# Fitting a minibinder to a HigA2-like protein

This site poses a problem of mixed chemistry. The target, a HigA2-like helix-turn-helix domain-containing protein, presents nonpolar side chains among charged groups and loop backbone. Covering nonpolar surface is generally favorable, but any polar group that loses its water along the way needs a new partner.

Target sequence: MIIEESTGNVYDDIHSNDADEMLIKAQLAAKIGDVIKRRRLTQVKVAELTGLPQPKVSAMLKGQFRGISESKMLECLAKLGRDVRIVVGPARPRSTPGHVALEING

Starting minibinder, 76 residues: SPAEDARQSRIALLTMLIKLSKEIIKKHKGGIKRLIKAGGSKADKKEVKYLKYLIKRVKKPIKIYTIQLNEAIAAQ

A model of the two together, with the target as the first chain:
């Protein structure tokens, strides 16, 4: 049986040891960019709302986000008016570690 | 509408993933060029081989993301 190797995470496909984290950051950066675009916010207004300097916002949206924490990016979404809820799922078998993934629903 | 919001979010994500994947290829191609110019020790030749392998692996998710992006754009 062939196991699906590409689950939509390019970082896992290249054996990055931070693949889950990088995908989550990509998802957060893409969503932040989407919210900014749809609200037609200027970069000045984004900096005011989020507290992030304009150059850091620009870098994040260009994909330069490895050095920006997930918690900071979640904070940005909240300051842009989006609710963020973290849900911990049910237990897995003892020998199987869990996965950390982000689901964007809007 | 909620359905249109979800569609736009998916378009944004797939667009970002394709961009990041292409930057990975660009980075590794640059690395290969630098290693070749450095004269090619045995370790450097192994690293070139590995970077070429990684570039090949990135092309698969790019193809998948592109198909999914085109589907999301076409959906209403």
């Amino acid at each position: 049986m062939i196991i699906e190797e590409s689950t939509g995470n390019v970082y896992d496909d290249i054996h990055s040891n931070d693949a889950d984290e990088m995908l989550i950051k990509a998802q957060l950066a893409a969503k932040i960019g989407d919210v900014i675009k749809r609200r037609r916010l200027t970069q000045v207004k984004v900096a005011e709302l989020t507290g992030l300097p304009q150059p850091k916002v620009s870098a994040m949206l260009k994909g330069q986000f490895r050095g920006i924490s997930e918690s900071k990016m979640l904070e940005c979404l909240a300051k842009l008016g989006r609710d963020v809820r973290i849900v911990v799922g049910p237990a897995r078998p003892r020998s199987t570690p869990g996965h950390v993934a982000l689901e964007i629903n809007g | 509408s909620p359905a249109e919001d979800a569609r736009q979010s998916r378009i944004a994500l797939l667009t970002m993933l394709i961009k990041l994947s292409k930057e990975i290829i660009k980075k590794h191609k640059g690395g290969i060029k630098r290693l070749i110019k450095a004269g090619g020790s045995k370790a450097d030749k192994k690293e070139v081989k590995y970077l070429k392998y990684l570039i090949k692996r990135v092309k698969k998710p790019i193809k998948i993301y592109t198909i999914q992006l085109n589907e999301a754009i076409a959906a209403q």

All structures here are computer models, and all binding outcomes are predicted from them, not measured.

The binder meets the site with two helices. Helix 1 runs past the target's Arg38, Ala30 and Phe65, while helix 2 faces the stretch from target Gly8 to His15. Each trial alters the template, meaning the best design so far, and is compared with it. Changes always refer to binder positions.

## Trial 1: D5E

Q: Where does the D5E variant land relative to the template?

A: On par, in predicted binding. Binder Asp5, on helix 1, forms a salt bridge with target Arg38. The longer glutamate still touches Arg38, but pairs with target Lys31 and Arg82 and reaches Gly106. With several positive partners nearby, either acid seems able to find one. The template keeps Asp5.

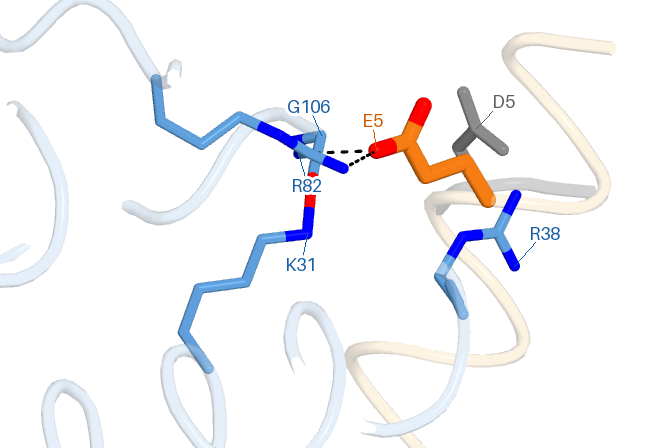
D5E with target Lys31, Arg38, Arg82 and Gly106; in all close-ups the old side chain is gray, the new one orange and the target's residues blue. The close-ups each come from a single predicted structure, whose polar contacts are dashed; the text follows the consensus of the predictions, so the two can differ.

## Trial 2: I24E and Y50L

Q: True or false: I24E with Y50L would cost the binder some of its binding.

A: True, and the predicted loss is large. Binder Ile24, on helix 1, rests against target Val10, Tyr11 and Ile14, while Tyr50, on helix 2, only grazes target His15. The variant cannot be placed reliably on the target. A charge in that nonpolar patch is a plausible cause, though this trial alone cannot separate the changes. Both are discarded.

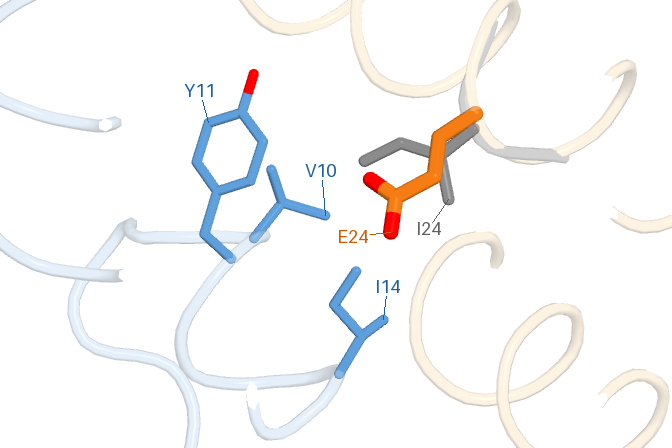
I24E with target Val10, Tyr11 and Ile14, the variant laid onto the earlier design's pose.

## Trial 3: V58L

Q: How does the V58L variant bind compared with the template?

A: More weakly, the models predict. Binder Val58, on helix 2, sits against target Val10. Leucine meets target Ile14 instead, and binder Pro61 also loses Val10, although binder Leu20 picks up target Tyr11. The longer side chain probably disturbs a close fit around Val10, even though it is also nonpolar. Val58 stays.

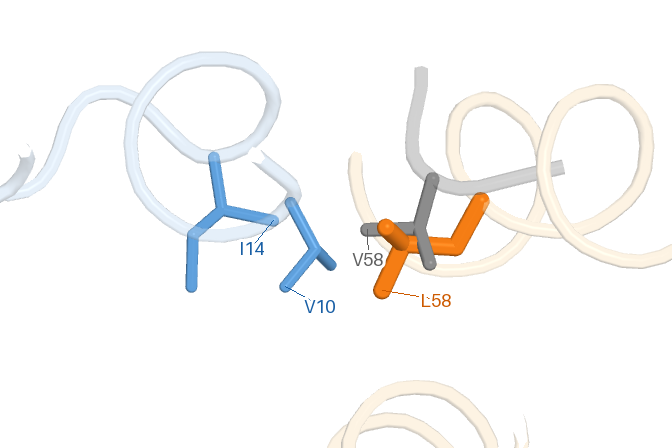
V58L with target Val10 and Ile14.

## Trial 4: L17V and Y53K

Q: Could you tell me whether L17V with Y53K improves affinity?

A: No, predicted affinity drops sharply. Binder Leu17, on helix 1, brushes target Leu23 and Ala26, and Tyr53, on helix 2, hydrogen-bonds to target His15. The variant adopts a different pose, with Val17 against target Ala26 and Gln27 and Lys53 lacking a stable partner. Either change could be responsible, and neither is kept.

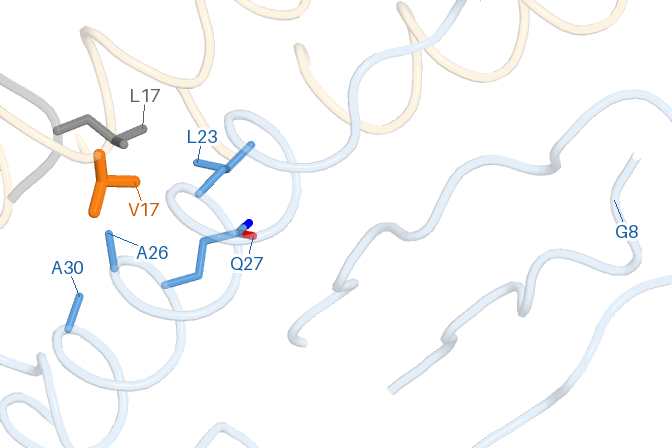
L17V with target Gly8, Leu23, Ala26, Gln27 and Ala30.

## Trial 5: M16W

Q: Say we engineer M16W into the binder. Gain, loss, or no real change?

A: A large predicted loss. Binder Met16, on helix 1, lies over target Ala29 and Ala30. Tryptophan keeps these, adds Leu61, Gly63 and Phe65, and hydrogen-bonds to the backbone of Ala26. However, binder Ala12 and Leu13 come off target Ala30, and binder Lys19 stops resting against target Lys62. The rigid ring may prop the helix away from the surface, and new hydrogen bonds elsewhere do not compensate. Met16 stays.

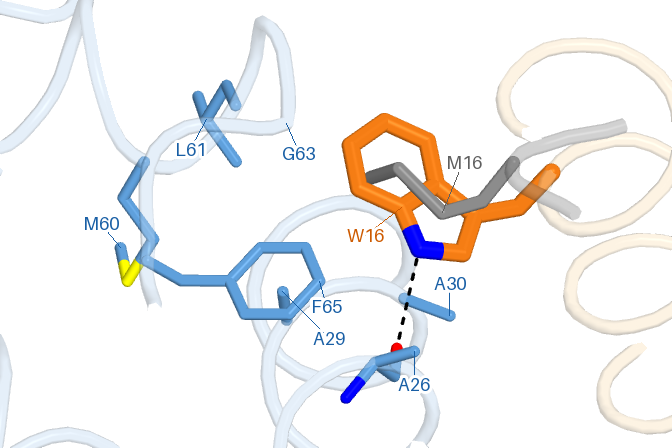
M16W with target Ala26, Ala29, Ala30, Met60, Leu61, Gly63 and Phe65.

## Trial 6: S9K and Y65A

Q: With S9K and Y65A, is binding tightened or loosened?

A: Greatly loosened, by the look of the models. Binder Ser9, on helix 1, hydrogen-bonds to target Lys31, Asp34 and the Gly106 backbone. Binder Tyr65, on helix 2, covers target Gly8 and Val10 and bonds to their backbone. In the variant's different pose, Lys9 meets target Ser58 and Lys62, while Ala65 has no lasting contact. Both helices lose their original contacts at these positions, so the blame cannot be divided. The template stands.

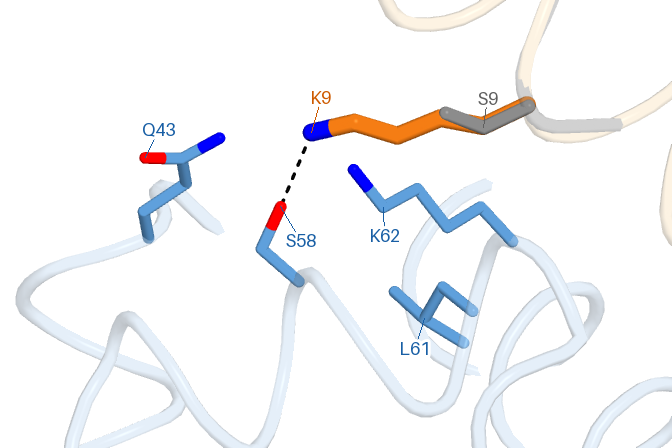
S9K with target Gln43, Ser58, Leu61 and Lys62, the old binder laid onto the new pose.

## Trial 7: Y50L

Q: Where does Y50L alone land relative to the template?

A: About level, as predicted. Binder Tyr50 only skims target His15, so there seems little to lose. Leucine makes no persistent contact, and the pose moves somewhat. Because Y50L is tolerated alone, I24E becomes the likely cause of the loss in trial 2. Tyr50 is retained.

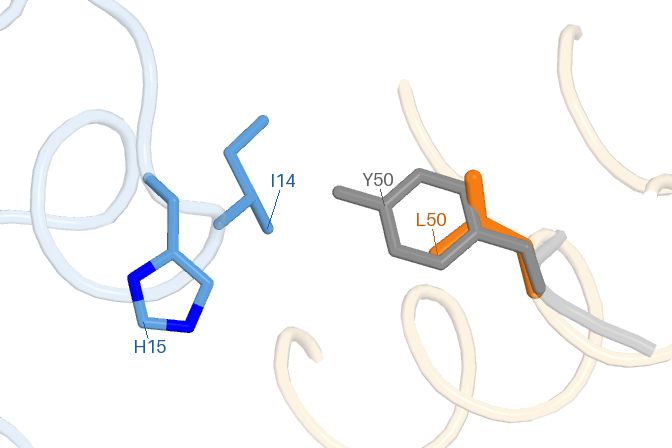
Y50L with target Ile14 and His15.

## Trial 8: L17F

Q: True or false: L17F would cost the binder some of its binding.

A: True; much of the predicted binding is lost. Phenylalanine presses against target Leu23 and Ala26, which binder Leu17 only brushes, and makes a backbone hydrogen bond with target Tyr11. The pose shifts, and despite some new contacts, binder Ala12, Leu20 and Val58 lose target Ala30, Gly63 and Val10, respectively. Light contact evidently need not mean room for a ring. Leu17 stays.

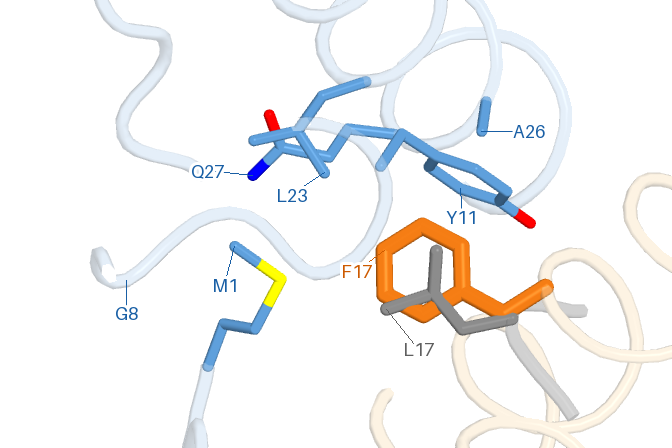
L17F with target Met1, Gly8, Tyr11, Leu23, Ala26 and Gln27.

## Trial 9: L20V

Q: How does the L20V variant bind compared with the template?

A: More tightly, according to the prediction. Binder Leu20, on helix 1, touches target Gly63 and Phe65. Valine holds both and adds target Tyr11. Binder Met16 also gains target Ala26 and Leu61, and binder Asp5 adds a backbone hydrogen bond with target Arg38. The shorter side chain probably lets the helix settle closer. L20V joins the template.

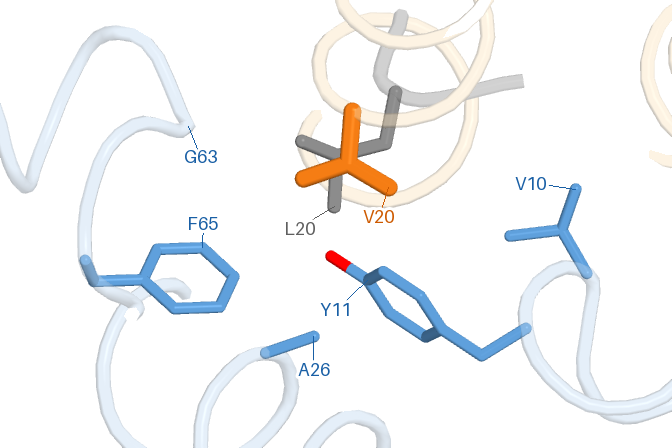
L20V with target Val10, Tyr11, Ala26, Gly63 and Phe65.

## Trial 10: E71Q

Q: Does E71Q improve affinity for the target?

A: No, predicted affinity is steady. Position 71, near the end of binder helix 2, makes no lasting target contact as glutamate or glutamine. Removing a charge away from the interface appears to matter little. The template keeps Glu71.

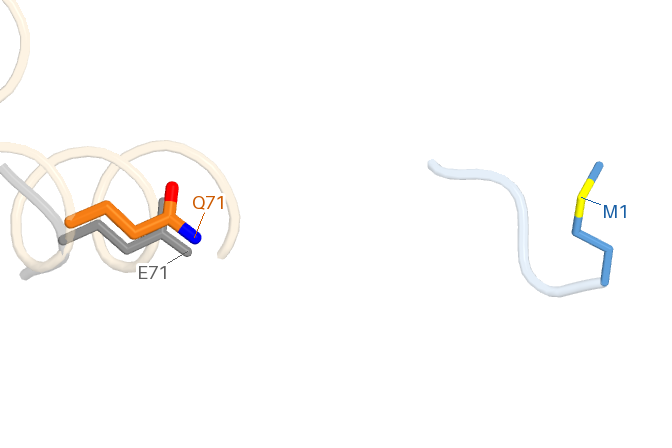
E71Q with target Met1.

## Trial 11: K19R

Q: Say we introduce K19R. Gain, loss, or no real change?

A: No real change is predicted. In the current template, binder Lys19 on helix 1 hydrogen-bonds to the backbone of target Leu61 and leans against target Lys62. Arginine does the same. Both offer a long stem ending in a hydrogen-bond donor, which may be all this spot needs. Lys19 remains.

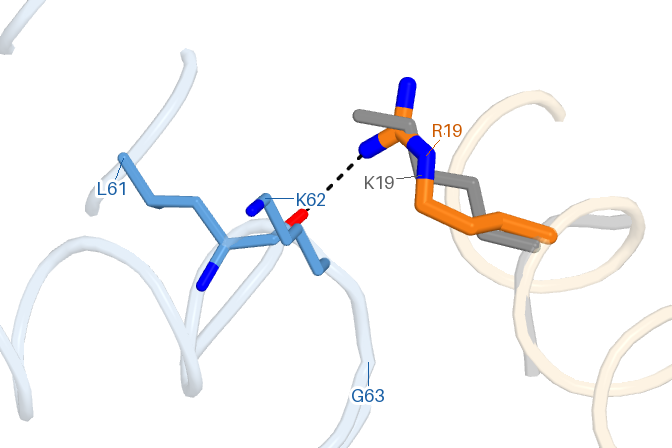
K19R with target Leu61, Lys62 and Gly63.

## Trial 12: D5W and L17V

Q: With D5W and L17V, is binding tightened or loosened?

A: Loosened a great deal, the models suggest. Binder Asp5 gives up its salt bridge with target Arg38. In a different pose, Trp5 lies against target Gln43, Ser58 and Lys62, and Val17 trades leucine's light touch on target Leu23 and Ala26 for contact with Ala26 and Gln27. L17V also features in trial 4, which makes it suspect, but neither trial isolates it. Both changes are dropped.

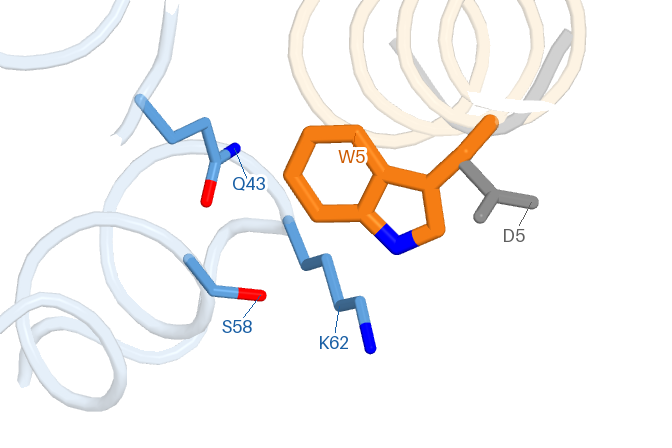
D5W with target Gln43, Ser58 and Lys62, the old binder laid onto the new pose.

## Trial 13: E23N

Q: Where does the E23N variant land relative to the template?

A: Above it in predicted binding. Binder Glu23, on helix 1, touches and hydrogen-bonds to target Gln64. Asparagine bonds to the backbone of target Lys62 instead. Unlike a carboxylate, its amide can donate a hydrogen bond to a backbone carbonyl, and it costs less to pull out of water. Either property could explain the gain. E23N is carried forward.

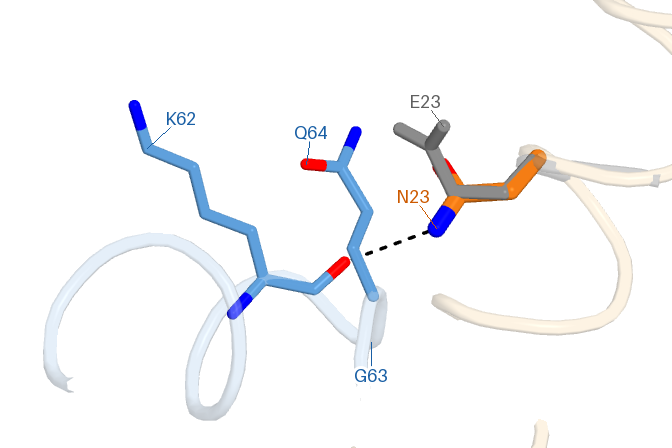
E23N with target Lys62, Gly63 and Gln64.

## Trial 14: P61R and Q68L

Q: True or false: P61R with Q68L would cost the binder some of its binding.

A: False; it is predicted to gain binding. On helix 2, binder Pro61 touches target Val10, and Gln68 has no regular partner. Arg61 keeps Val10, reaches Gly8, bonds to the Thr7 backbone and forms a salt bridge with Asp13, all on the target. Leu68 settles against target Thr7.

Elsewhere, binder Arg10 and Leu13 gain target Met1 and Ile3, respectively, and the hydrogen bond to target His15 passes from binder Tyr53 to Tyr50. Charge pairing, added nonpolar contact and removing a proline from a helix could all help, so neither change can take the credit alone. Both enter the template.

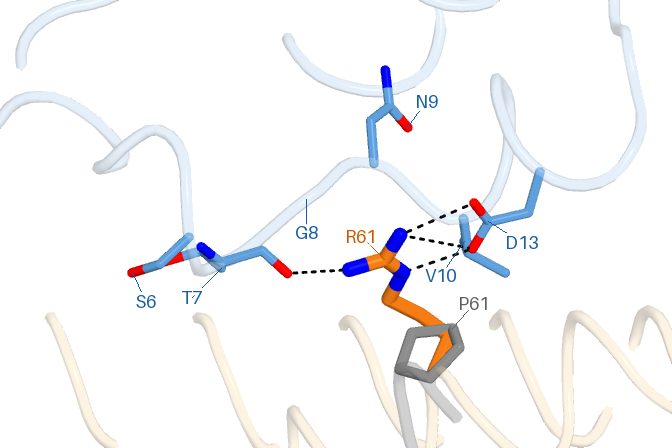
P61R with target Ser6, Thr7, Gly8, Asn9, Val10 and Asp13.

## Trial 15: L68F

Q: How does the L68F variant bind compared with the template?

A: About as well, in the prediction. Binder Leu68 touches target Thr7, and phenylalanine extends that contact to Ser6. These small polar residues probably offer a ring little extra nonpolar surface to bury. Leu68 stays.

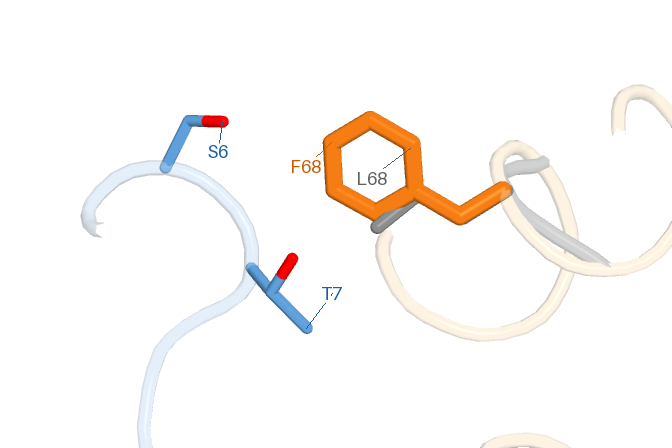
L68F with target Ser6 and Thr7.

## Trial 16: L68K

Q: Could you tell me whether L68K improves affinity?

A: No, computed affinity holds steady. Like leucine, binder Lys68 touches target Thr7. It adds a hydrogen bond to target Ser6 and a salt bridge with target Glu4, which binder Arg10 now pairs with too. Such bonds may barely repay the water they displace. With leucine, phenylalanine and lysine all comparable, this position looks permissive. The template is unchanged.

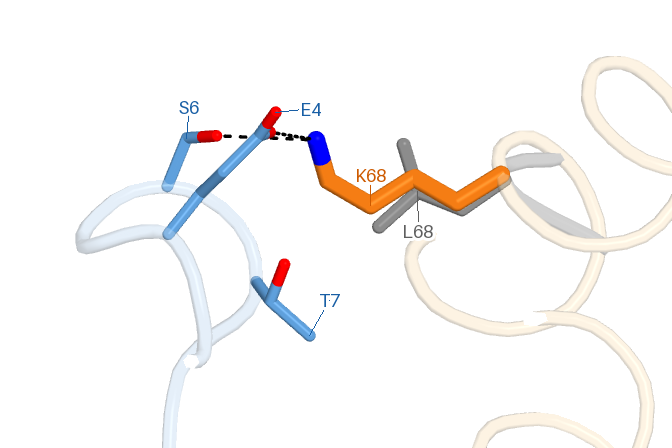
L68K with target Glu4, Ser6 and Thr7.

## Trial 17: Y65L

Q: Say we make Y65L. Gain, loss, or no real change?

A: No real change in modeled binding. Binder Tyr65 lies against target Thr7 and Val10 and bonds to the backbone of Gly8 and Val10. Leucine retains only Thr7. Other contacts rearrange: binder Ser9 bonds to target Asp34 and binder Arg10 to target Glu4, while binder Ala12 and Met16 lose target Ala30 and Phe65. The contacts do not clearly explain the tie, but tyrosine's hydrogen bonds appear dispensable in this template. Tyr65 is kept.

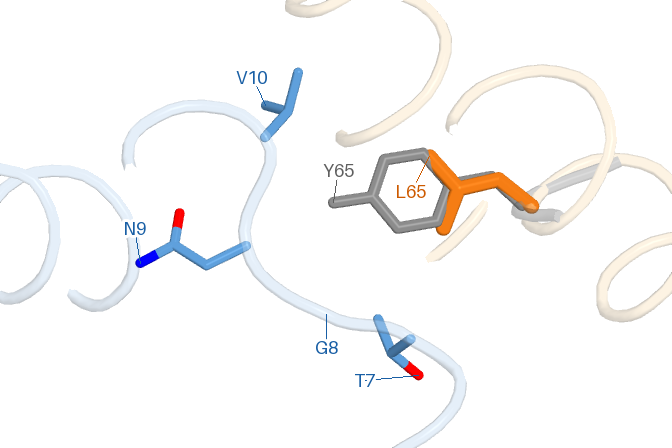
Y65L with target Thr7, Gly8, Asn9 and Val10.

## Trial 18: L13D

Q: With L13D, is binding tightened or loosened?

A: Severely loosened, going by the prediction. Binder Leu13, on helix 1, nestles among target Met1, Ile3, Gln27 and Ala30. With aspartate, no trustworthy binding arrangement emerges. The change probably both removes a nonpolar anchor and puts a charge where water is scarce. Leu13 stays.

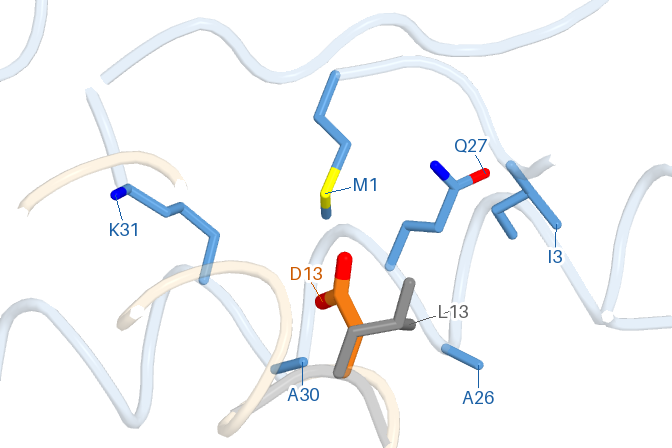
L13D with target Met1, Ile3, Ala26, Gln27, Ala30 and Lys31, the variant laid onto the earlier design's pose.

## Trial 19: Y50K

Q: Where does the Y50K variant land relative to the template?

A: On par, the models predict. Binder Tyr50 now hydrogen-bonds to target His15. Lysine makes no stable target contact, while binder Arg57 gains a salt bridge with target Asp13. Together with Y50L, this suggests that position 50 contributes little. The template keeps Tyr50.

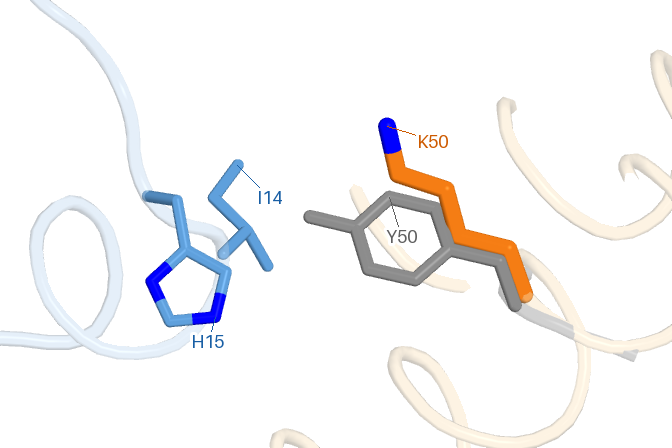
Y50K with target Ile14 and His15.

## The resulting design

The best design overall is the template from trial 14, carrying L20V, E23N, P61R and Q68L. Its interface is modeled with confidence, and it is predicted to bind far better than the starting design.

Final sequence: SPAEDARQSRIALLTMLIKVSKNIIKKHKGGIKRLIKAGGSKADKKEVKYLKYLIKRVKKRIKIYTILLNEAIAAQ

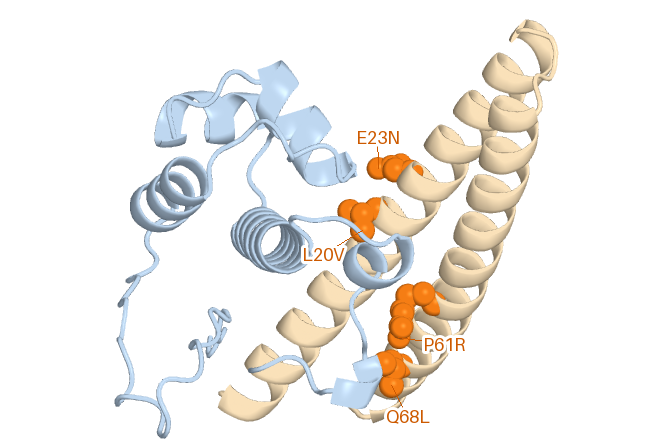
The whole final complex, with the target in pale blue, the binder in pale orange and side chains that differ from the start as orange spheres.

## What this target wants from a binder

The predictions favor a closely fitted nonpolar core. On helix 1, binder Leu13 and Met16 cover the surface around target Ala30, and Val20 meets target Tyr11, Gly63 and Phe65. Binder Ile24, Leu54 and Val58 cover the patch formed by target Val10, Tyr11 and Ile14. Size matters: valine is favored over leucine at both 20 and 58, and leucine remains the safest choice at 17.

Around that core, the models favor a short neutral amide at binder position 23, facing the target's Lys62 backbone. They also favor binder Arg61, beside target Asp13, together with Leu68, although these are tested only as a pair. Either acid serves at binder position 5, and lysine or arginine at 19. Positions 50, 68 and 71 tolerate the substitutions tried, and 65 accepts leucine.

The predictions argue against an acid at binder position 13 and very likely at 24, and against bulky rings at 16 and 17. Above all, they discourage enlarging a side chain for extra contacts when doing so pulls its neighbors off the target.